The target is a DUF192 domain-containing protein from a Candidatus Pacearchaeota archaeon, or possibly one domain of it: MVIFKFRHKSAEFSLNVFECKTILQKASGLMFRRKSGSLLFHFKKYTREPIHSFFCVPFLAIWFCDEKIVDFRYVKPWQLSVRSRKKFNKLLEIPNTDEKFAFFLDKFRKI

The starting binder is a 113-residue nanobody: EVQLVESGGGVVQPGGSLRLSCVASRINFRLSTMAWYRQTPGNQRDWLATIFRAGDTQYADSVKGRFTVSRDNAKNTVYLQMNSLRPEDTALYYCRDSVRGYWGQGTLVTVSS

Structure prediction before any mutation:
């Protein structure tokens, strides 16, 4: 696991993540993980590929284009297709089993 | 009933230091996530710092490097050490149990010549 840092709303946040770089790691994601920390997915190309939440706990999805957040969503289980509004090359998934889930959910909700 | 009581506010000159305390009762403090906020009249409360149960911390840019949050689980107390204080730090400072959403009453900090 590594520390991932990113900026949002005039603060730098940090979070321990497991980096998912292989095709197998990307395909499995949070599936069948009843107790998981946060996952960071790296993509070689900019993409708008959807994600699904089958067999996943609830999670906060944050999409990045390089260093910039381009979209975020609270994702309920059993969603067929969840898409970022813009192209991205990194995806952070913070599951509700991460102790910092509530903290980040609060920082990413609309006023 | 959960109670959060802030103390340590006061009047201090620019460049000065102040240490705030917040004593929590009737919560499982060891498992809590505690935060400090501040509020000026007519504005929403601004988040400043959070300390998680493992002792790791996160800070807003406005206070990073000047303020330090810490906890003493034996005393059910969270602290905010404020250094290099500026007039714009003048505010009512609140402690919060972020998990349960409880707030303290606040302690006033005035930074003035």

The site joins target strand residues, including F13, to a helix bearing K100 and F103. The binder's framework W47 and CDR2 residues T50, F52 and Q58 gather around target F103. Binder R53, D56, D61 and K64 form salt bridges with target E99, K100, R7 and E12, respectively. Numbering is sequential along each chain, with no antibody scheme.

All structures and binding effects here are computed, and none is measured. Each variant mutates the template, meaning the best binder so far.

Problem: Does T to L at position 50 strengthen predicted binding?

Solution: No, predicted binding gets far weaker. T50 rests against target F103, whereas the leucine variant cannot be placed reliably. Leucine generally suits aromatic neighbours, so its larger size or different shape may be the trouble.

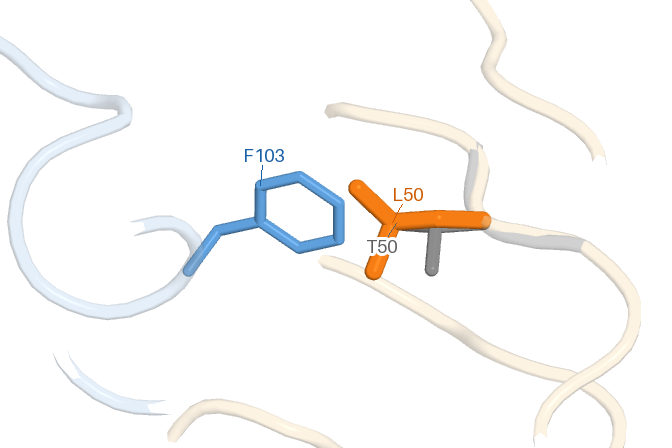
T to L at position 50 is overlaid on the template's pose near target F103, with the old side chain gray, the new one orange and the target blue. In every panel, a dashed line is a polar contact in that particular model; the text goes by what most predictions agree on, which may be fewer bonds.

Problem: Is modelled binding preserved with R to Q at position 53 and D to P at position 56?

Solution: No, modelled binding is greatly reduced. The charges that pair with target E99 and K100 both disappear, and no dependable complex emerges. Proline may also distort CDR2, but these effects cannot be separated.

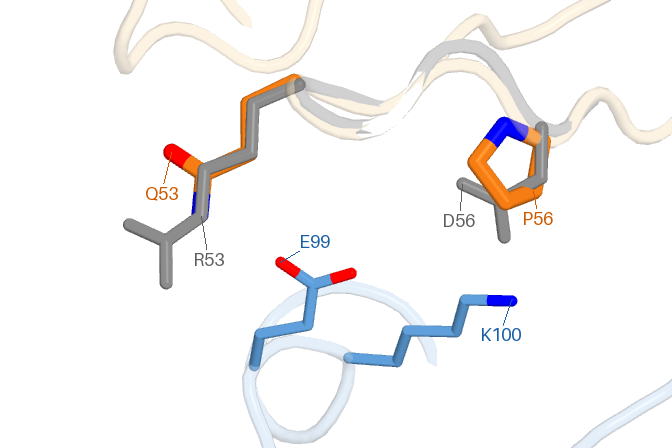
Binder Q53 and P56 are superimposed on the template beside target E99 and K100.

Problem: What is the verdict on R to N at position 53 and D to L at position 56?

Solution: The prediction is strongly detrimental. The same two salt bridges lose their binder charges, and the binder's placement becomes uncertain. This happens without proline, suggesting that neutralizing the pair is itself costly.

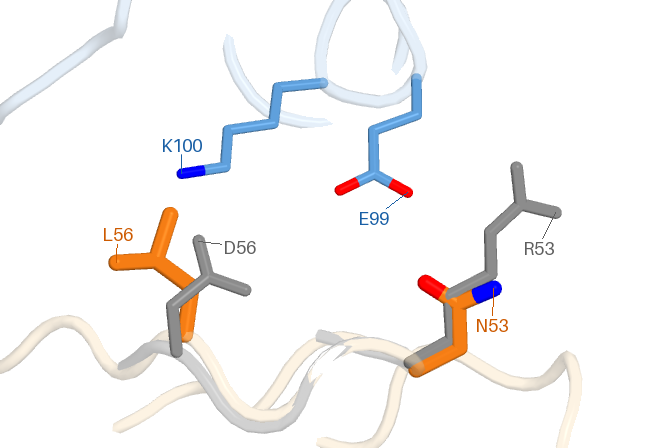
Binder N53 and L56 are overlaid on the template near target E99 and K100.

Problem: Are F to N at position 52, R to L at position 53 and Y to F at position 59 tolerated without loss of predicted affinity?

Solution: No, much of the predicted affinity is lost. F52 lies against target K100 and F103, R53 pairs with target E99, and Y59 only grazes target A11 and E12. The variant has no trustworthy pose, plausibly because it gives up both ring packing and a complementary charge.

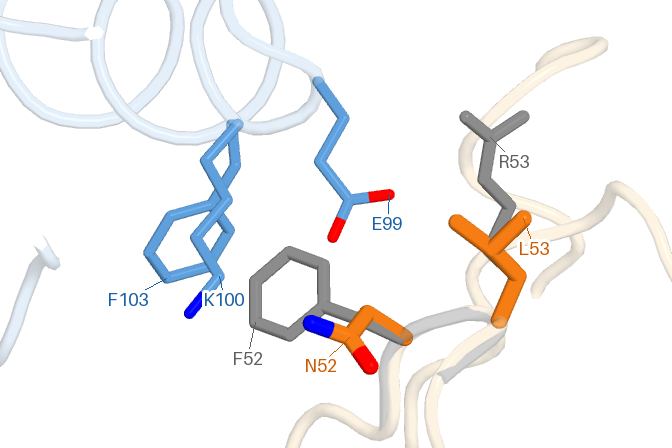
Binder N52 and L53 appear in the template's pose with target E99, K100 and F103.

Problem: I am considering ordering the variant with R to D at position 53 and Y to N at position 59. Is it expected to bind better or worse than the template?

Solution: Worse; expected binding drops sharply. No reliable complex is found. Aspartate could repel target E99, which arginine attracts, though losing the tyrosine at the interface edge may also matter.

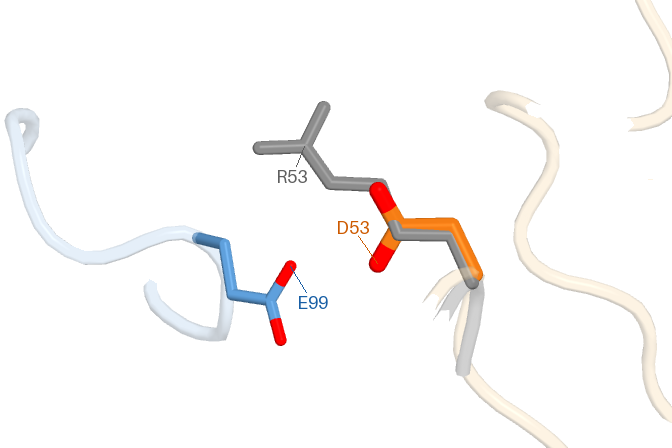
Binder D53 is superimposed on the template next to target E99.

Problem: Does T to P at position 50 strengthen computed binding?

Solution: No, computed binding weakens greatly. Threonine's contact with target F103 gives way to an undetermined pose. Proline lacks a backbone amide hydrogen and may disturb the structure supporting that contact.

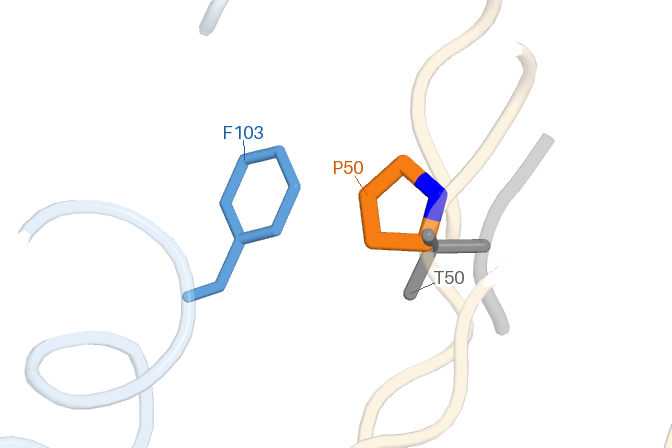
T to P at position 50 is shown beside target F103.

Problem: Is predicted binding preserved with F to Q at position 52 and Q to W at position 58?

Solution: No, predicted binding falls steeply. In the template, F52 covers target K100 and F103, while Q58 meets target F13 and F103 and hydrogen-bonds to the target's S14 backbone. Both sets of contacts are at risk, and with no credible pose the cause remains open.

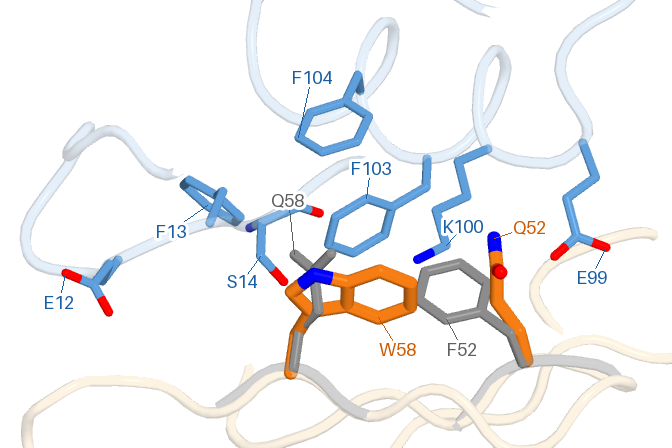
Binder Q52 and W58 are overlaid on the template near target F13, S14, K100 and F103.

Problem: What is the verdict on F to G at position 52, R to S at position 53 and Y to L at position 59?

Solution: They are predicted to be highly detrimental. The binder finds no convincing placement. Glycine cannot replace a ring against target F103, nor serine a charge beside target E99, which may matter more than the light contacts of binder Y59.

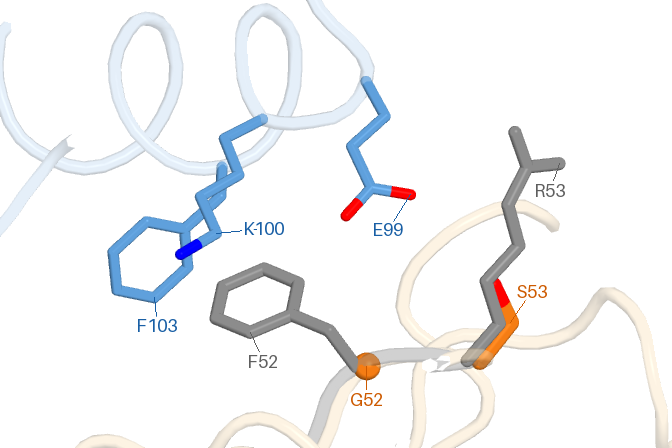
Binder G52 and S53 are set in the template's pose by target E99, K100 and F103.

Problem: Are F to D at position 52 and Y to F at position 59 tolerated without loss of modelled affinity?

Solution: No, modelled affinity suffers a large loss. The complex is unresolved even with R53 retained. Putting a charge where F52 meets target F103 seems a likelier cause than removing the peripheral Y59 hydroxyl, although neither is tested alone.

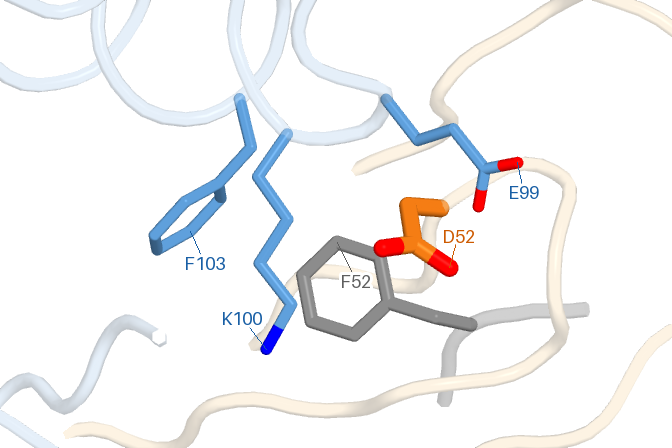
F to D at position 52 is shown with target E99, K100 and F103.

Problem: If I order T to Y at position 50 with R to Y at position 53, should I expect better or worse binding?

Solution: Expect much worse binding. The variant yields no dependable structure with the target. One tyrosine may crowd threonine's place against target F103, while the other removes the charge facing target E99.

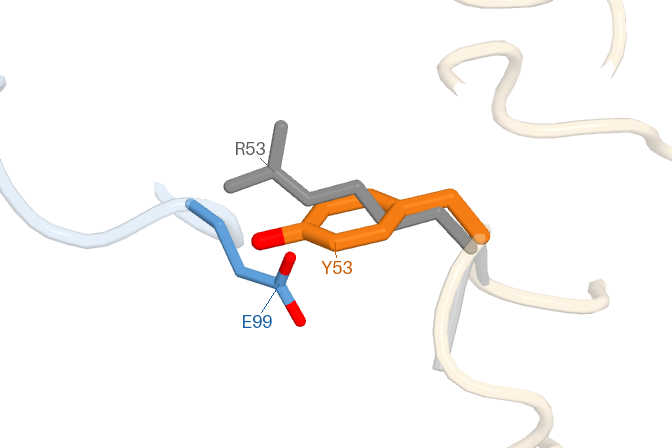
Binder Y53 is overlaid on the template beside target E99.

Problem: Do R to K at position 53, Q to W at position 58 and Y to F at position 59 strengthen predicted binding?

Solution: Yes, predicted binding strengthens, and this variant becomes the template. W58 gives up glutamine's hydrogen bond but reaches target K100 and F104 as well as F13 and F103. K53 leans on target E99 without a salt bridge, F59 skims target A11, and binder W47 gains packing there. The broad indole plausibly suits this aromatic patch, though no mutation is isolated. Its earlier poor showing may reflect the accompanying loss of F52.

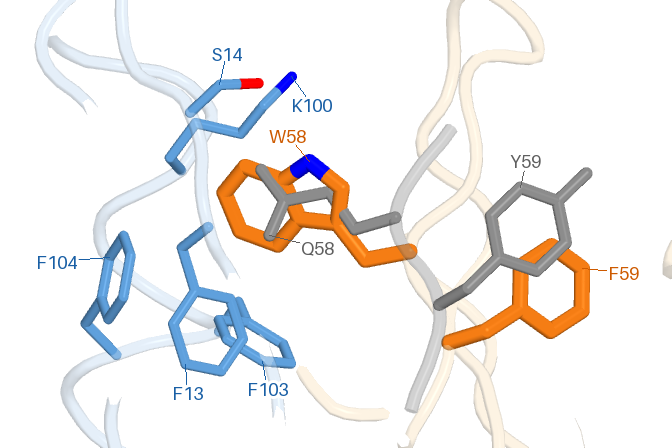
The mutations to W58 and F59 are shown with target F13, S14, K100, F103 and F104.

Problem: Is computed binding preserved with V to F at position 99?

Solution: Yes, computed binding is essentially preserved, and the template stays. In CDR3, valine only brushes target A102, whereas phenylalanine packs against it. Alanine may offer too little surface to reward the larger ring.

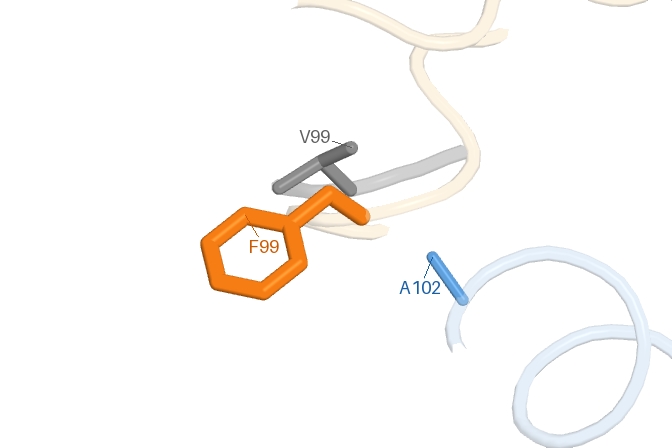
V to F at binder position 99 is shown beside target A102.

Problem: What is the verdict on K to R at position 53 and D to E at position 56?

Solution: The prediction is beneficial, and both mutations carry forward. The restored R53 touches target E99 more lightly than lysine does. E56, like aspartate, bridges to target K100 while sitting near the like-charged target E99. These contacts do not explain the gain.

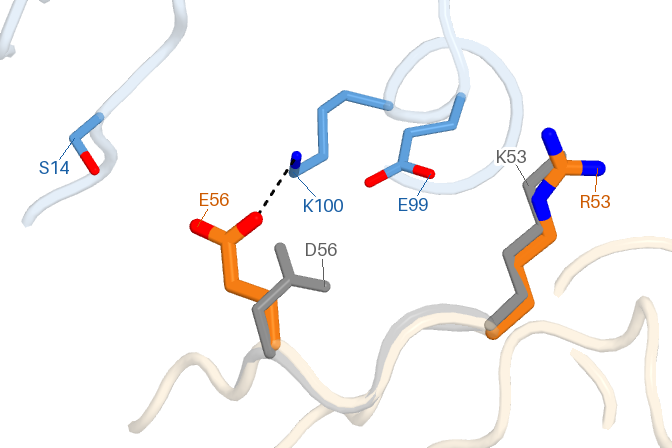
The mutations to R53 and E56 appear with target S14, E99 and K100.

Problem: Is V to L at position 99 tolerated without loss of predicted affinity?

Solution: Yes, predicted affinity is about unchanged, so the template keeps valine. Leucine makes fuller contact with target A102, and its backbone hydrogen-bonds to target R109. Binder Y37 gains a hydrogen bond to target D106, and W58 gains packing on target S14. However, binder R96 now approaches target R109, and their repulsion may offset these additions.

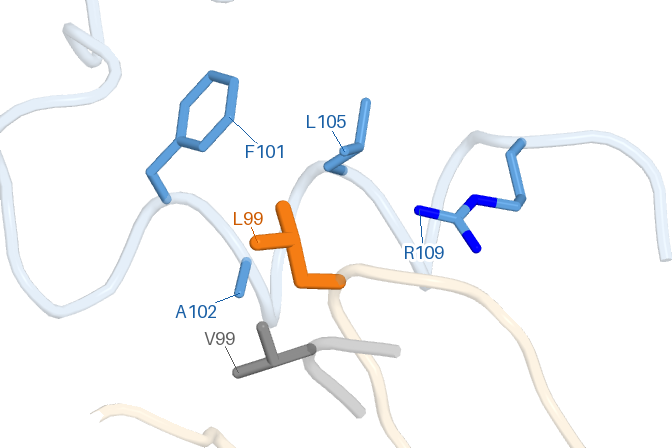
V to L at binder position 99 is shown among target F101, A102, L105 and R109.

Problem: I might order F to L at position 52, R to K at position 96 and S to G at position 98. Is this variant predicted to bind better or worse?

Solution: Worse; predicted binding drops a long way. In the template, CDR3 meets target D106 through an R96 salt bridge and S98 packing. Altering both while removing the F52 ring may loosen two loops at once, and the resulting pose is uncertain.

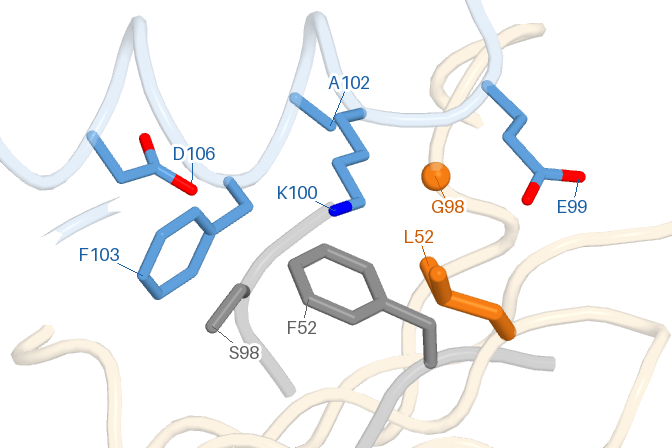
The mutations to L52 and G98 are shown with target K100, A102, F103 and D106.

Problem: Does A to S at position 54 strengthen modelled binding?

Solution: Yes, modelled binding strengthens, and S54 joins the template. Alanine makes no consistent contact, whereas serine hydrogen-bonds to target E99 through both backbone and side chain. Binder V99 also settles against target A102. This lone mutation earns the credit, probably because a small hydroxyl donor suits the carboxylate.

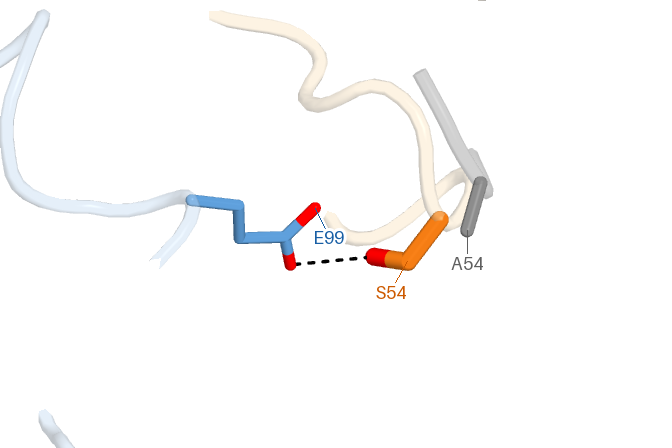
A to S at position 54 is shown beside target E99.

Problem: Is predicted binding preserved with F to L at position 52 and R to W at position 53?

Solution: No, predicted binding is severely reduced. The template's F52 contacts target E99, K100 and F103, while R53 rests on that glutamate and hydrogen-bonds to it through the binder backbone. The variant cannot be positioned with confidence. Leucine may substitute poorly for a flat ring, or tryptophan may fit badly beside the acid.

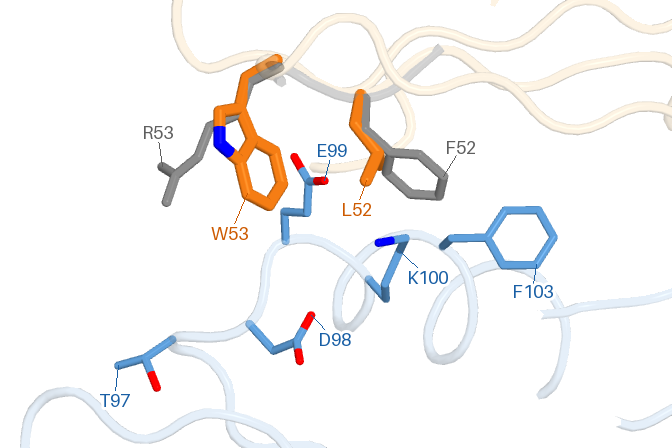
Binder L52 and W53 are overlaid on the template near target E99, K100 and F103.

Problem: What is the verdict on T to Y at position 50 and S to V at position 98?

Solution: The computed effect is very detrimental. Y50 keeps the contact with target F103 and adds a hydrogen bond to target D106, while V98 meets target A102 in place of D106. But binder W47 loses target A11 and F13, and binder D61 loses its bridge to target R7. The added bulk may tilt the framework away from the strands.

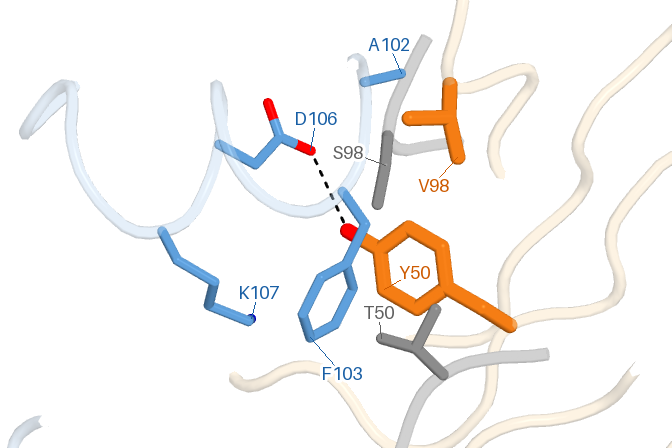
The mutations to Y50 and V98 are shown with target A102, F103, D106 and K107.

The best design carries A to S at position 54, D to E at position 56, Q to W at position 58 and Y to F at position 59. It has a confidently modelled interface and is predicted to bind far better than the starting nanobody.

Its sequence is: EVQLVESGGGVVQPGGSLRLSCVASRINFRLSTMAWYRQTPGNQRDWLATIFRSGETWFADSVKGRFTVSRDNAKNTVYLQMNSLRPEDTALYYCRDSVRGYWGQGTLVTVSS

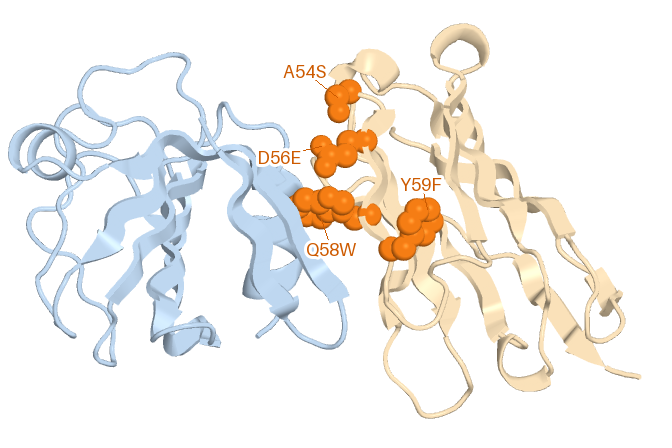
The whole final complex shows the target in pale blue, the binder in pale orange and the side chains that differ from the start as orange spheres.

Against this target, the predictions favor an aromatic cluster around target F103 and F13, built from binder W47, F52 and W58, with a compact threonine at position 50. Around that core they favor complementary polar groups: a serine at 54 for target E99, with a basic residue beside it at 53, and an acid at 56 for target K100. A salt bridge from 53 appears dispensable, since the best design lacks one. Binder D61 holds target R7 and S10, while R96 and S98 meet target D106.

The predictions argue against leucine or proline at binder position 50 and against added bulk that may displace the framework. They also discourage replacing F52 or removing the charges at 53 and 56, although that evidence comes entirely from combined mutations. Larger hydrophobic residues at binder position 99 add contacts without improving predicted binding.